Interviewer: What kind of surface does this 92-residue minibinder cover on its target, ATP synthase subunit delta from Bacteroidota?

The target sequence is: MKDIKVASRYAKSLLGIALDNKCLEAVQQDMMMISRVSQENREFVALLKSPIVRGDKKLSIINLVFKDINNISAAFIKIIVAKKREGLLVDIADAFQEAYKVHKNIKTAFVTSAIALTAEQKDKIKKLIGATYDSTIEFEEVIDESIIGGIILRVGDKQVDESIKRKIQNLVMEFDKNPYQKAL

The starting binder is: DDEEEEEEEERNRLLLIAIRVLVRKGERKLREALRSNNFDRAVRRWFRRKARVIRRIVRRIKKESKYYRVARRLYRRFLRLRARVRRLARRQ

Structure prediction before any mutation:
């Protein structure tokens, strides 16, 4: 498995090239599509990571499935195959999308809830977070019934866990810390 | 010889992967078109172009290959997606 740092370096280089050639949005769409195809097609990812399939064969298949991508994206993929780094293509595509969001001042808010949020609830959360970070907010909702209720909100490195599961866990820990104050 | 046949079988396996990716792209494209109720000329052209690509890939797979029947089945599935798009477009 190739280093995430290597994928990040390739992604930042591609971002710079895309900016210099005034095709940032087209390249971003290409990277999003590569990520999506990879998520939906595990055999395609296995092909990219295969140590026994020759690079020219991998490139042939890549060209069949990504025929209409921007020429900067296509040239970049050809380079990473020539460098024998095609196994990182998915990691590079994901890293590019993150570099793109930084460049555009977009923050992703991950919201975990037990039950799907209404559109009104989502809008209120977006406005609160957007005002706090002075940024455009991209909402990513995760449904996890195991939290029982409440929400877990994560933006970047910061997380607030207001789930009912966490509150129950805190009560259990308090009983363990103070056994002498509680009658069982 | 044996090496040539192994290389051809590997090629056919890789071509089948490409067909599966393209068919799944078509399924996603149809879902998006249904959600937006949009079956315009660009959508119809996309399906026409991809059907030609998939047909060319299938033609490169020998009929004797164990991958041929699956490839034909996937191609027919894609043609059904295209046919559905054409029917829905006529109702607009």

Designer: It covers a mostly helical patch. The target's Val37, Phe44, Leu47, Ile61, Leu64 and Val65 form a hydrophobic surface, bordered by charged residues including Glu40, Glu43, Arg54 and Lys57. The binder's first helix lies across it, with support from the second. All structures and binding effects here come from computation, not measurement. Each step makes replacements in the parent sequence, meaning the best design so far.

Interviewer: What is the binding consequence of E10L?

Designer: Decline, and a large one in the prediction. Glu10, on the binder's first helix, only grazes target Val53, yet with leucine there is no reliable bound arrangement. That faint contact doesn't explain the loss.

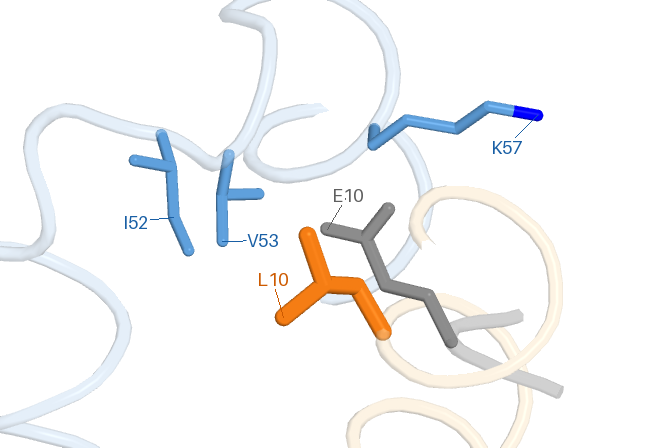
E10L is shown near target Ile52, Val53 and Lys57, with the old side chain gray, the new one orange and target residues blue. Throughout, dashed lines are the polar contacts of just the one model drawn; the description keeps to bonds found in a majority of the models.

Interviewer: What does E10R/A18L/I57V do to affinity?

Designer: It sharply reduces predicted affinity. In the parent sequence, Ala18 rests against target Ile61 and Leu64, and second-helix Ile57 also meets Leu64. The variant can't be placed with confidence. Leucine may crowd the space alanine fits, but the charge reversal at binder position 10 and the shorter Val57 could also contribute.

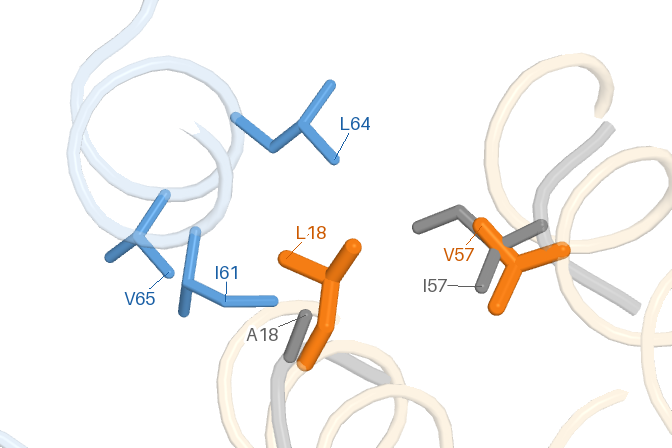
A18L and I57V are shown with target Ile61, Leu64 and Val65.

Interviewer: Does R60Q strengthen binding?

Designer: No, predicted binding gets much weaker. Arg60, on the binder's second helix, just brushes target Leu64. Glutamine removes its positive charge, and no dependable complex emerges, for reasons the contacts don't reveal.

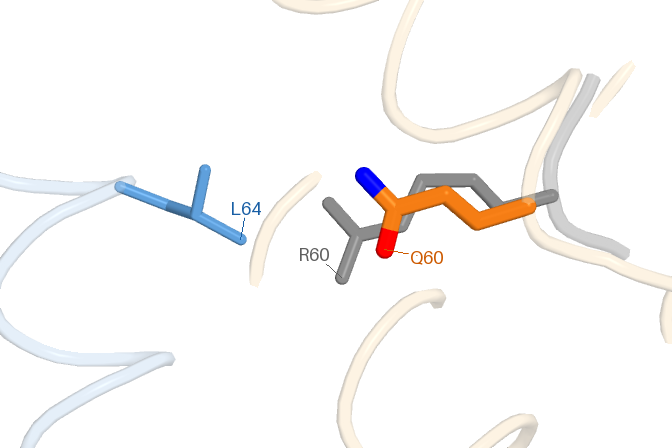
R60Q is shown beside target Leu64.

Interviewer: Would A18V/R24T/R28K bind any differently from the parent sequence?

Designer: Yes, far more weakly, by prediction. Binder Arg24 hydrogen-bonds to target Asn41 and the Glu40 backbone and forms a salt bridge with Glu43, while binder Arg28 pairs with Glu40. The variant's placement is uncertain. Shorter side chains may disrupt that network, and beta-branched valine and threonine suit helices less well, but no single replacement can be blamed.

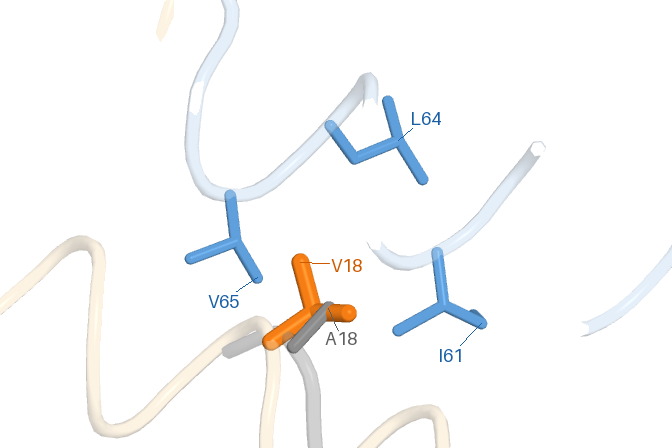
A18V is shown with target Ile61, Leu64 and Val65.

Interviewer: Good or bad for binding: I17R/V21Y/V53E?

Designer: Very bad, the prediction says. Binder Ile17 lies against target Glu43 and Phe44, and binder Val21 against Val37, Asn41 and Val65. Adding a charge and a bulky ring there plausibly spoils the fit, though the variant yields no trustworthy structure to check. The binder's Val53, which skims target Lys67, becomes charged too.

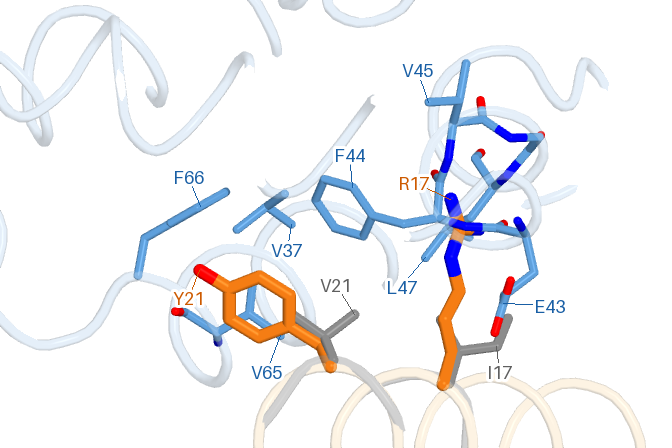
V21Y and I17R are overlaid on the parent's pose, near target Val37, Glu43, Phe44 and Val65.

Interviewer: Is R20W likely to gain or lose affinity?

Designer: It is predicted to lose a great deal. Binder Arg20 makes only glancing contact with target Asn41 and Glu43, and tryptophan leaves the binding mode unresolved. A large, uncharged ring may be a poor match for this polar, acidic edge.

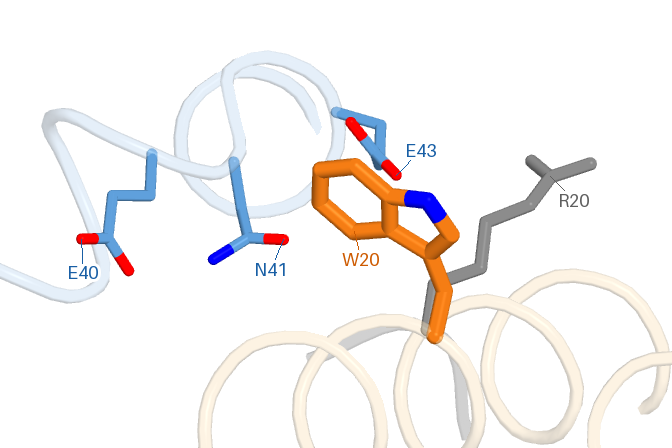
R20W is overlaid on the parent's pose beside target Glu40, Asn41 and Glu43.

Interviewer: How would you sum up the effect of A18N/R20P/V53L on binding?

Designer: A steep predicted decline. No convincing complex forms, so the cause is an inference. Asparagine puts a polar group where binder Ala18 meets target Ile61 and Leu64, and proline at position 20 probably disturbs the first helix, since it lacks a backbone amide hydrogen. The effect of V53L, near target Lys67, can't be separated.

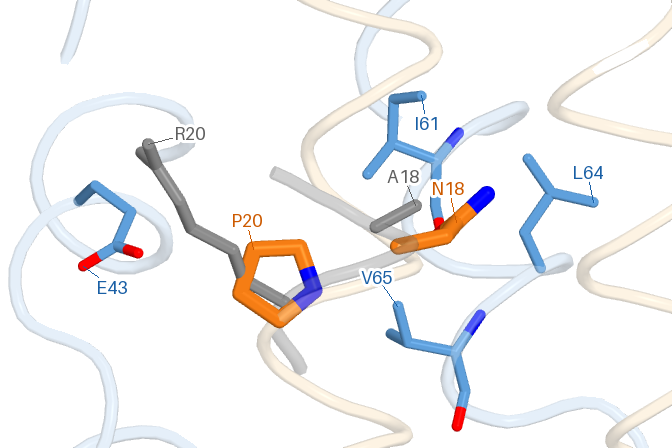
A18N and R20P are overlaid on the parent's pose with target Glu43, Ile61, Leu64 and Val65.

Interviewer: What happens to affinity with E7R/E10D/I57M?

Designer: Computed affinity falls a long way. Binder Glu7 forms salt bridges with target Arg54 and Lys57, so arginine would presumably turn attraction into repulsion. But the variant has no well-defined position, and it also alters the side chains facing target Val53 and Leu64, so the cause stays open.

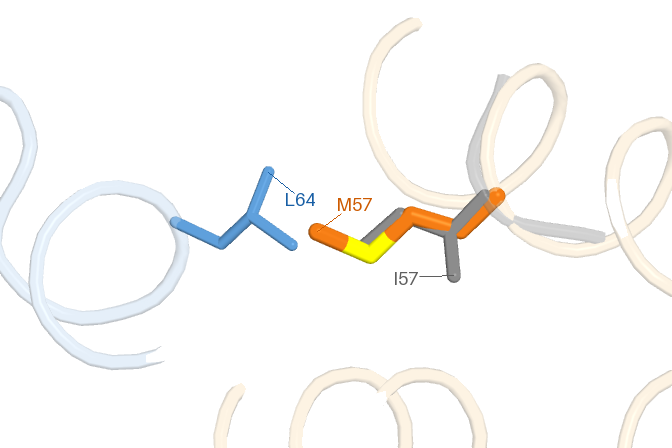
I57M is overlaid on the parent's pose next to target Leu64.

Interviewer: Does R11D make binding stronger?

Designer: Yes, predicted binding becomes much stronger. Arg11, on the binder's first helix, has no lasting contact with the target, whereas Asp11 forms a salt bridge with target Lys57. Swapping a positive charge for a negative one beside this basic patch probably accounts for the gain. R11D joins the parent sequence.

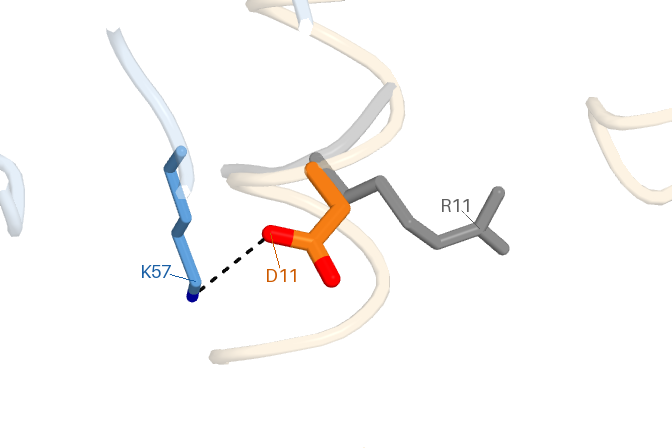
R11D is shown with target Lys57.

Interviewer: Would E9I/R24N/V53L bind differently from that new parent sequence?

Designer: Yes, more strongly, as modelled. Binder Asn24 keeps the hydrogen bond to target Asn41 but gives up arginine's salt bridge to Glu43, which binder Arg20 takes over. Binder Leu53 settles against target Lys67, which valine hardly reaches. Position 9 has no persistent contact before or after. The added packing and rearranged pairing may both help, but the credit belongs to the set, and all three replacements carry forward.

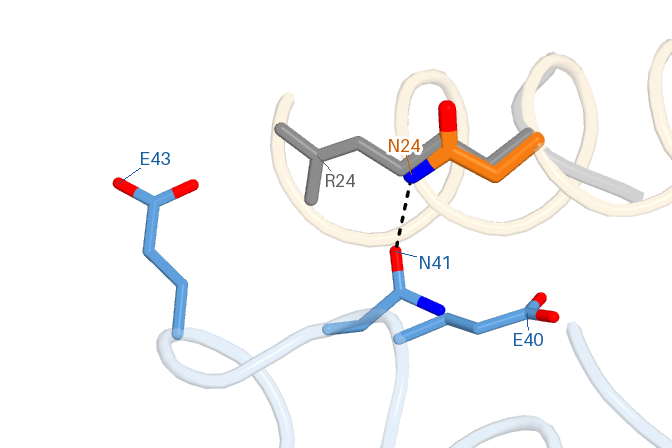
R24N is shown with target Glu40, Asn41 and Glu43.

Interviewer: Is V21T good or bad for binding?

Designer: Neither, in the prediction. Threonine is close to valine in shape and keeps the contacts with target Asn41 and Val65, though it loses Phe44. Elsewhere, binder Arg31 gains a salt bridge with target Glu40, which might offset that. The parent sequence keeps valine.

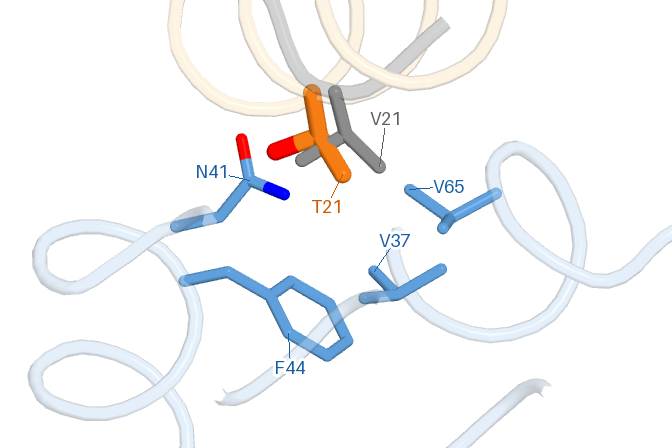
V21T is shown among target Val37, Asn41, Phe44 and Val65.

Interviewer: Would you expect V21T/L22M/L88V to gain or lose affinity?

Designer: It is expected to lose affinity. Binder Thr21 and Arg31 behave as in the previous step. Met22, like leucine, only brushes target Leu64 and Val65, and position 88, on the third helix, has no regular contact either way. Since V21T alone is about neutral, suspicion falls on the other replacements or the combination, though the contacts show no clear cause.

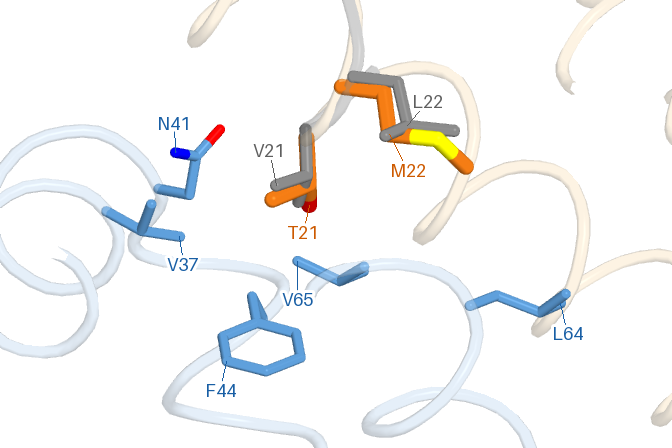
V21T and L22M are shown with target Val37, Asn41, Phe44, Leu64 and Val65.

Interviewer: What verdict describes the binding effect of L22M/G26A/L79E?

Designer: Decline, as computed. Binder Met22 now leans on target Leu64, while binder Leu53 loses its packing against target Lys67. Positions 26 and 79, on the first and third helices, don't engage the target steadily before or after, so any effect from them is probably indirect.

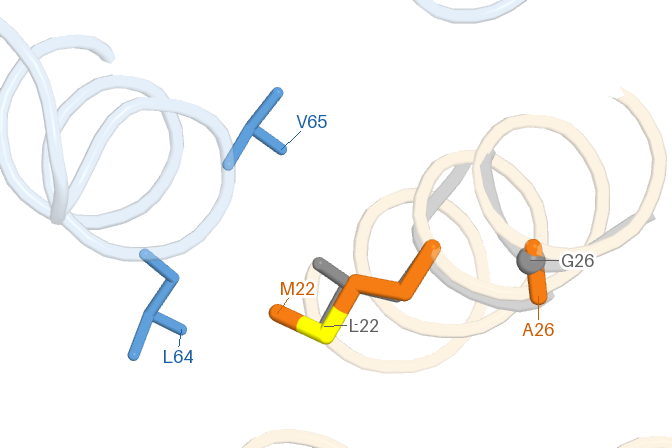
L22M and G26A are shown with target Leu64 and Val65.

Interviewer: What does L22M alone do to affinity?

Designer: It reduces predicted affinity. Leucine lightly touches target Leu64 and Val65, while methionine sits more firmly on Leu64, so closer contact is no guarantee of improvement. Perhaps the flexible methionine costs more to hold in place. This replacement could account for the declines in the previous two steps, and Leu22 stays.

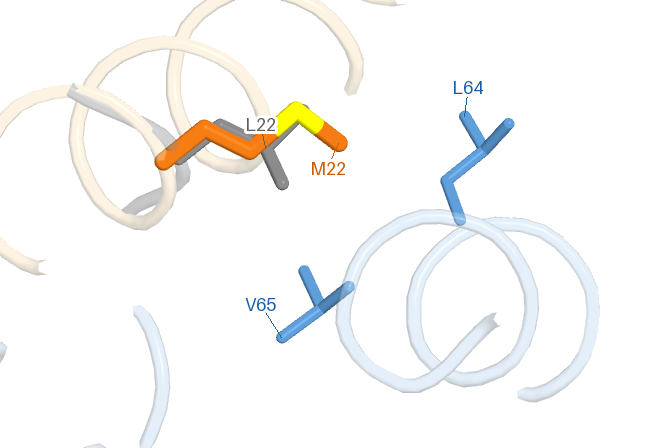
L22M is shown beside target Leu64 and Val65.

Interviewer: Does R20K strengthen binding to the target?

Designer: No, modelled binding stays about the same. Lysine preserves the salt bridge with target Glu43. Alongside the earlier tryptophan result, that suggests a flexible, positive side chain suits this spot. The parent sequence retains arginine.

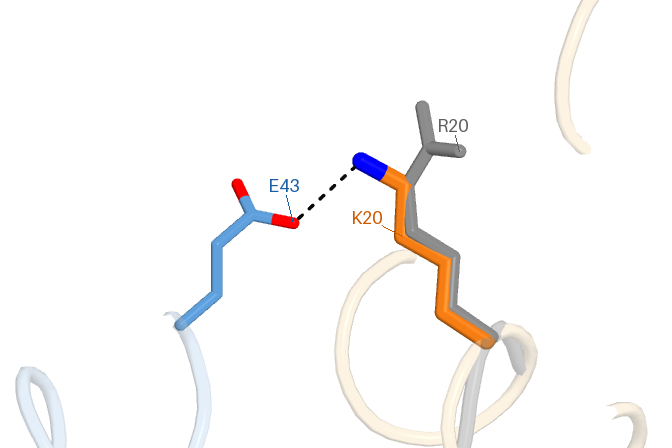
R20K is shown with target Glu43.

Interviewer: Would F78L leave the binder binding any differently?

Designer: No, essentially no differently in the prediction. Neither phenylalanine nor leucine at this third-helix position makes sustained contact with the target, and exchanging one hydrophobic residue for another seems tolerated. It isn't carried forward.

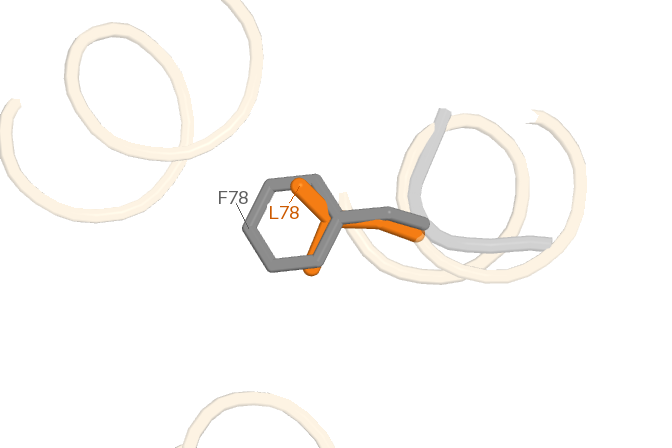
F78L is shown with no target residue close enough to draw.

Interviewer: Good or bad for binding: I17T/V21M/R28E?

Designer: Bad, by a wide predicted margin. In the parent sequence, Ile17 and Val21 both touch target Phe44, and Arg28 pairs with target Glu40. The variant finds no credible docking position. Threonine offers less hydrophobic surface, methionine may be too long, and glutamate could repel Glu40, but their separate effects are unknown.

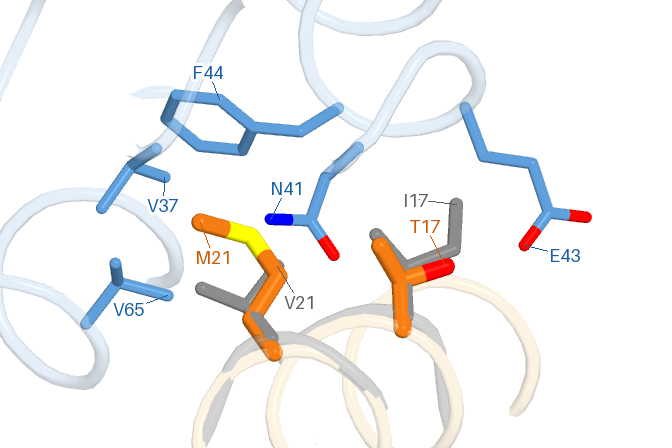
V21M and I17T are overlaid on the parent's pose with target Val37, Asn41, Glu43, Phe44 and Val65.

Interviewer: Is R28F likely to gain or lose affinity?

Designer: Likely to lose it, according to the prediction. Binder Arg28 lies against target Arg36 and Glu40, forming a salt bridge with the latter. Phenylalanine still touches Arg36 and removes the like charge beside it, but loses Glu40 altogether. That pairing seems worth more than relief from the repulsion, so arginine stays.

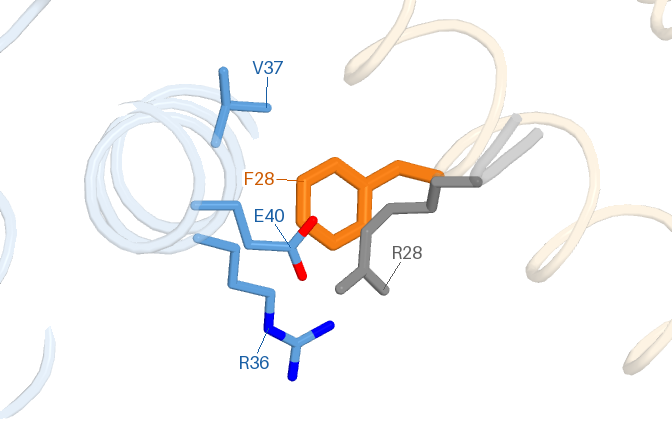
R28F is shown with target Arg36, Val37 and Glu40.

Interviewer: Which design is best overall?

Designer: The one carrying E9I/R11D/R24N/V53L. Its interface is confidently modelled, and its predicted binding is far better than the starting binder's.

Its sequence is: DDEEEEEEIEDNRLLLIAIRVLVNKGERKLREALRSNNFDRAVRRWFRRKARLIRRIVRRIKKESKYYRVARRLYRRFLRLRARVRRLARRQ

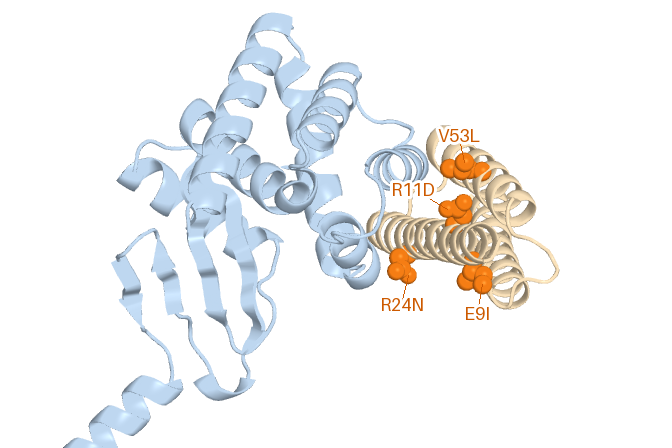
The whole final complex is shown with the target pale blue, the binder pale orange and the side chains of E9I/R11D/R24N/V53L as orange spheres.

Interviewer: So what does this target want from a binder?

Designer: The predictions favor a helix with a hydrophobic middle and matched charges on either side. In the middle, binder Leu14, Ile17, Ala18 and Val21 cover target Phe44, Leu47, Ile61, Leu64 and Val65. A small residue seems to suit position 18, and position 21 accepts valine or the similarly shaped threonine. From the second helix, Leu53 and Ile57 add packing against target Lys67 and Leu64, and Lys50 pairs with target Asp68.

On one side, acidic residues at binder positions 7 and 11 meet the target's basic patch of Arg54 and Lys57, with Asp11 giving the clearest single gain. On the other, the predictions favor arginine or lysine at 20 for target Glu43, a hydrogen-bonding side chain at 24 for target Asn41, and arginine at 28 for target Glu40. Binder Lys25 adds a hydrogen bond to the backbone of target Val65.

They disfavor aromatic replacements at binder positions 20 and 28 and methionine at 22. Extra bulk or charge in the hydrophobic middle, and proline within the helix, also look risky, though that evidence comes only from combined replacements. Light contact doesn't make a position free to change, either: E10L and R60Q each sharply weaken the starting binder's predicted binding.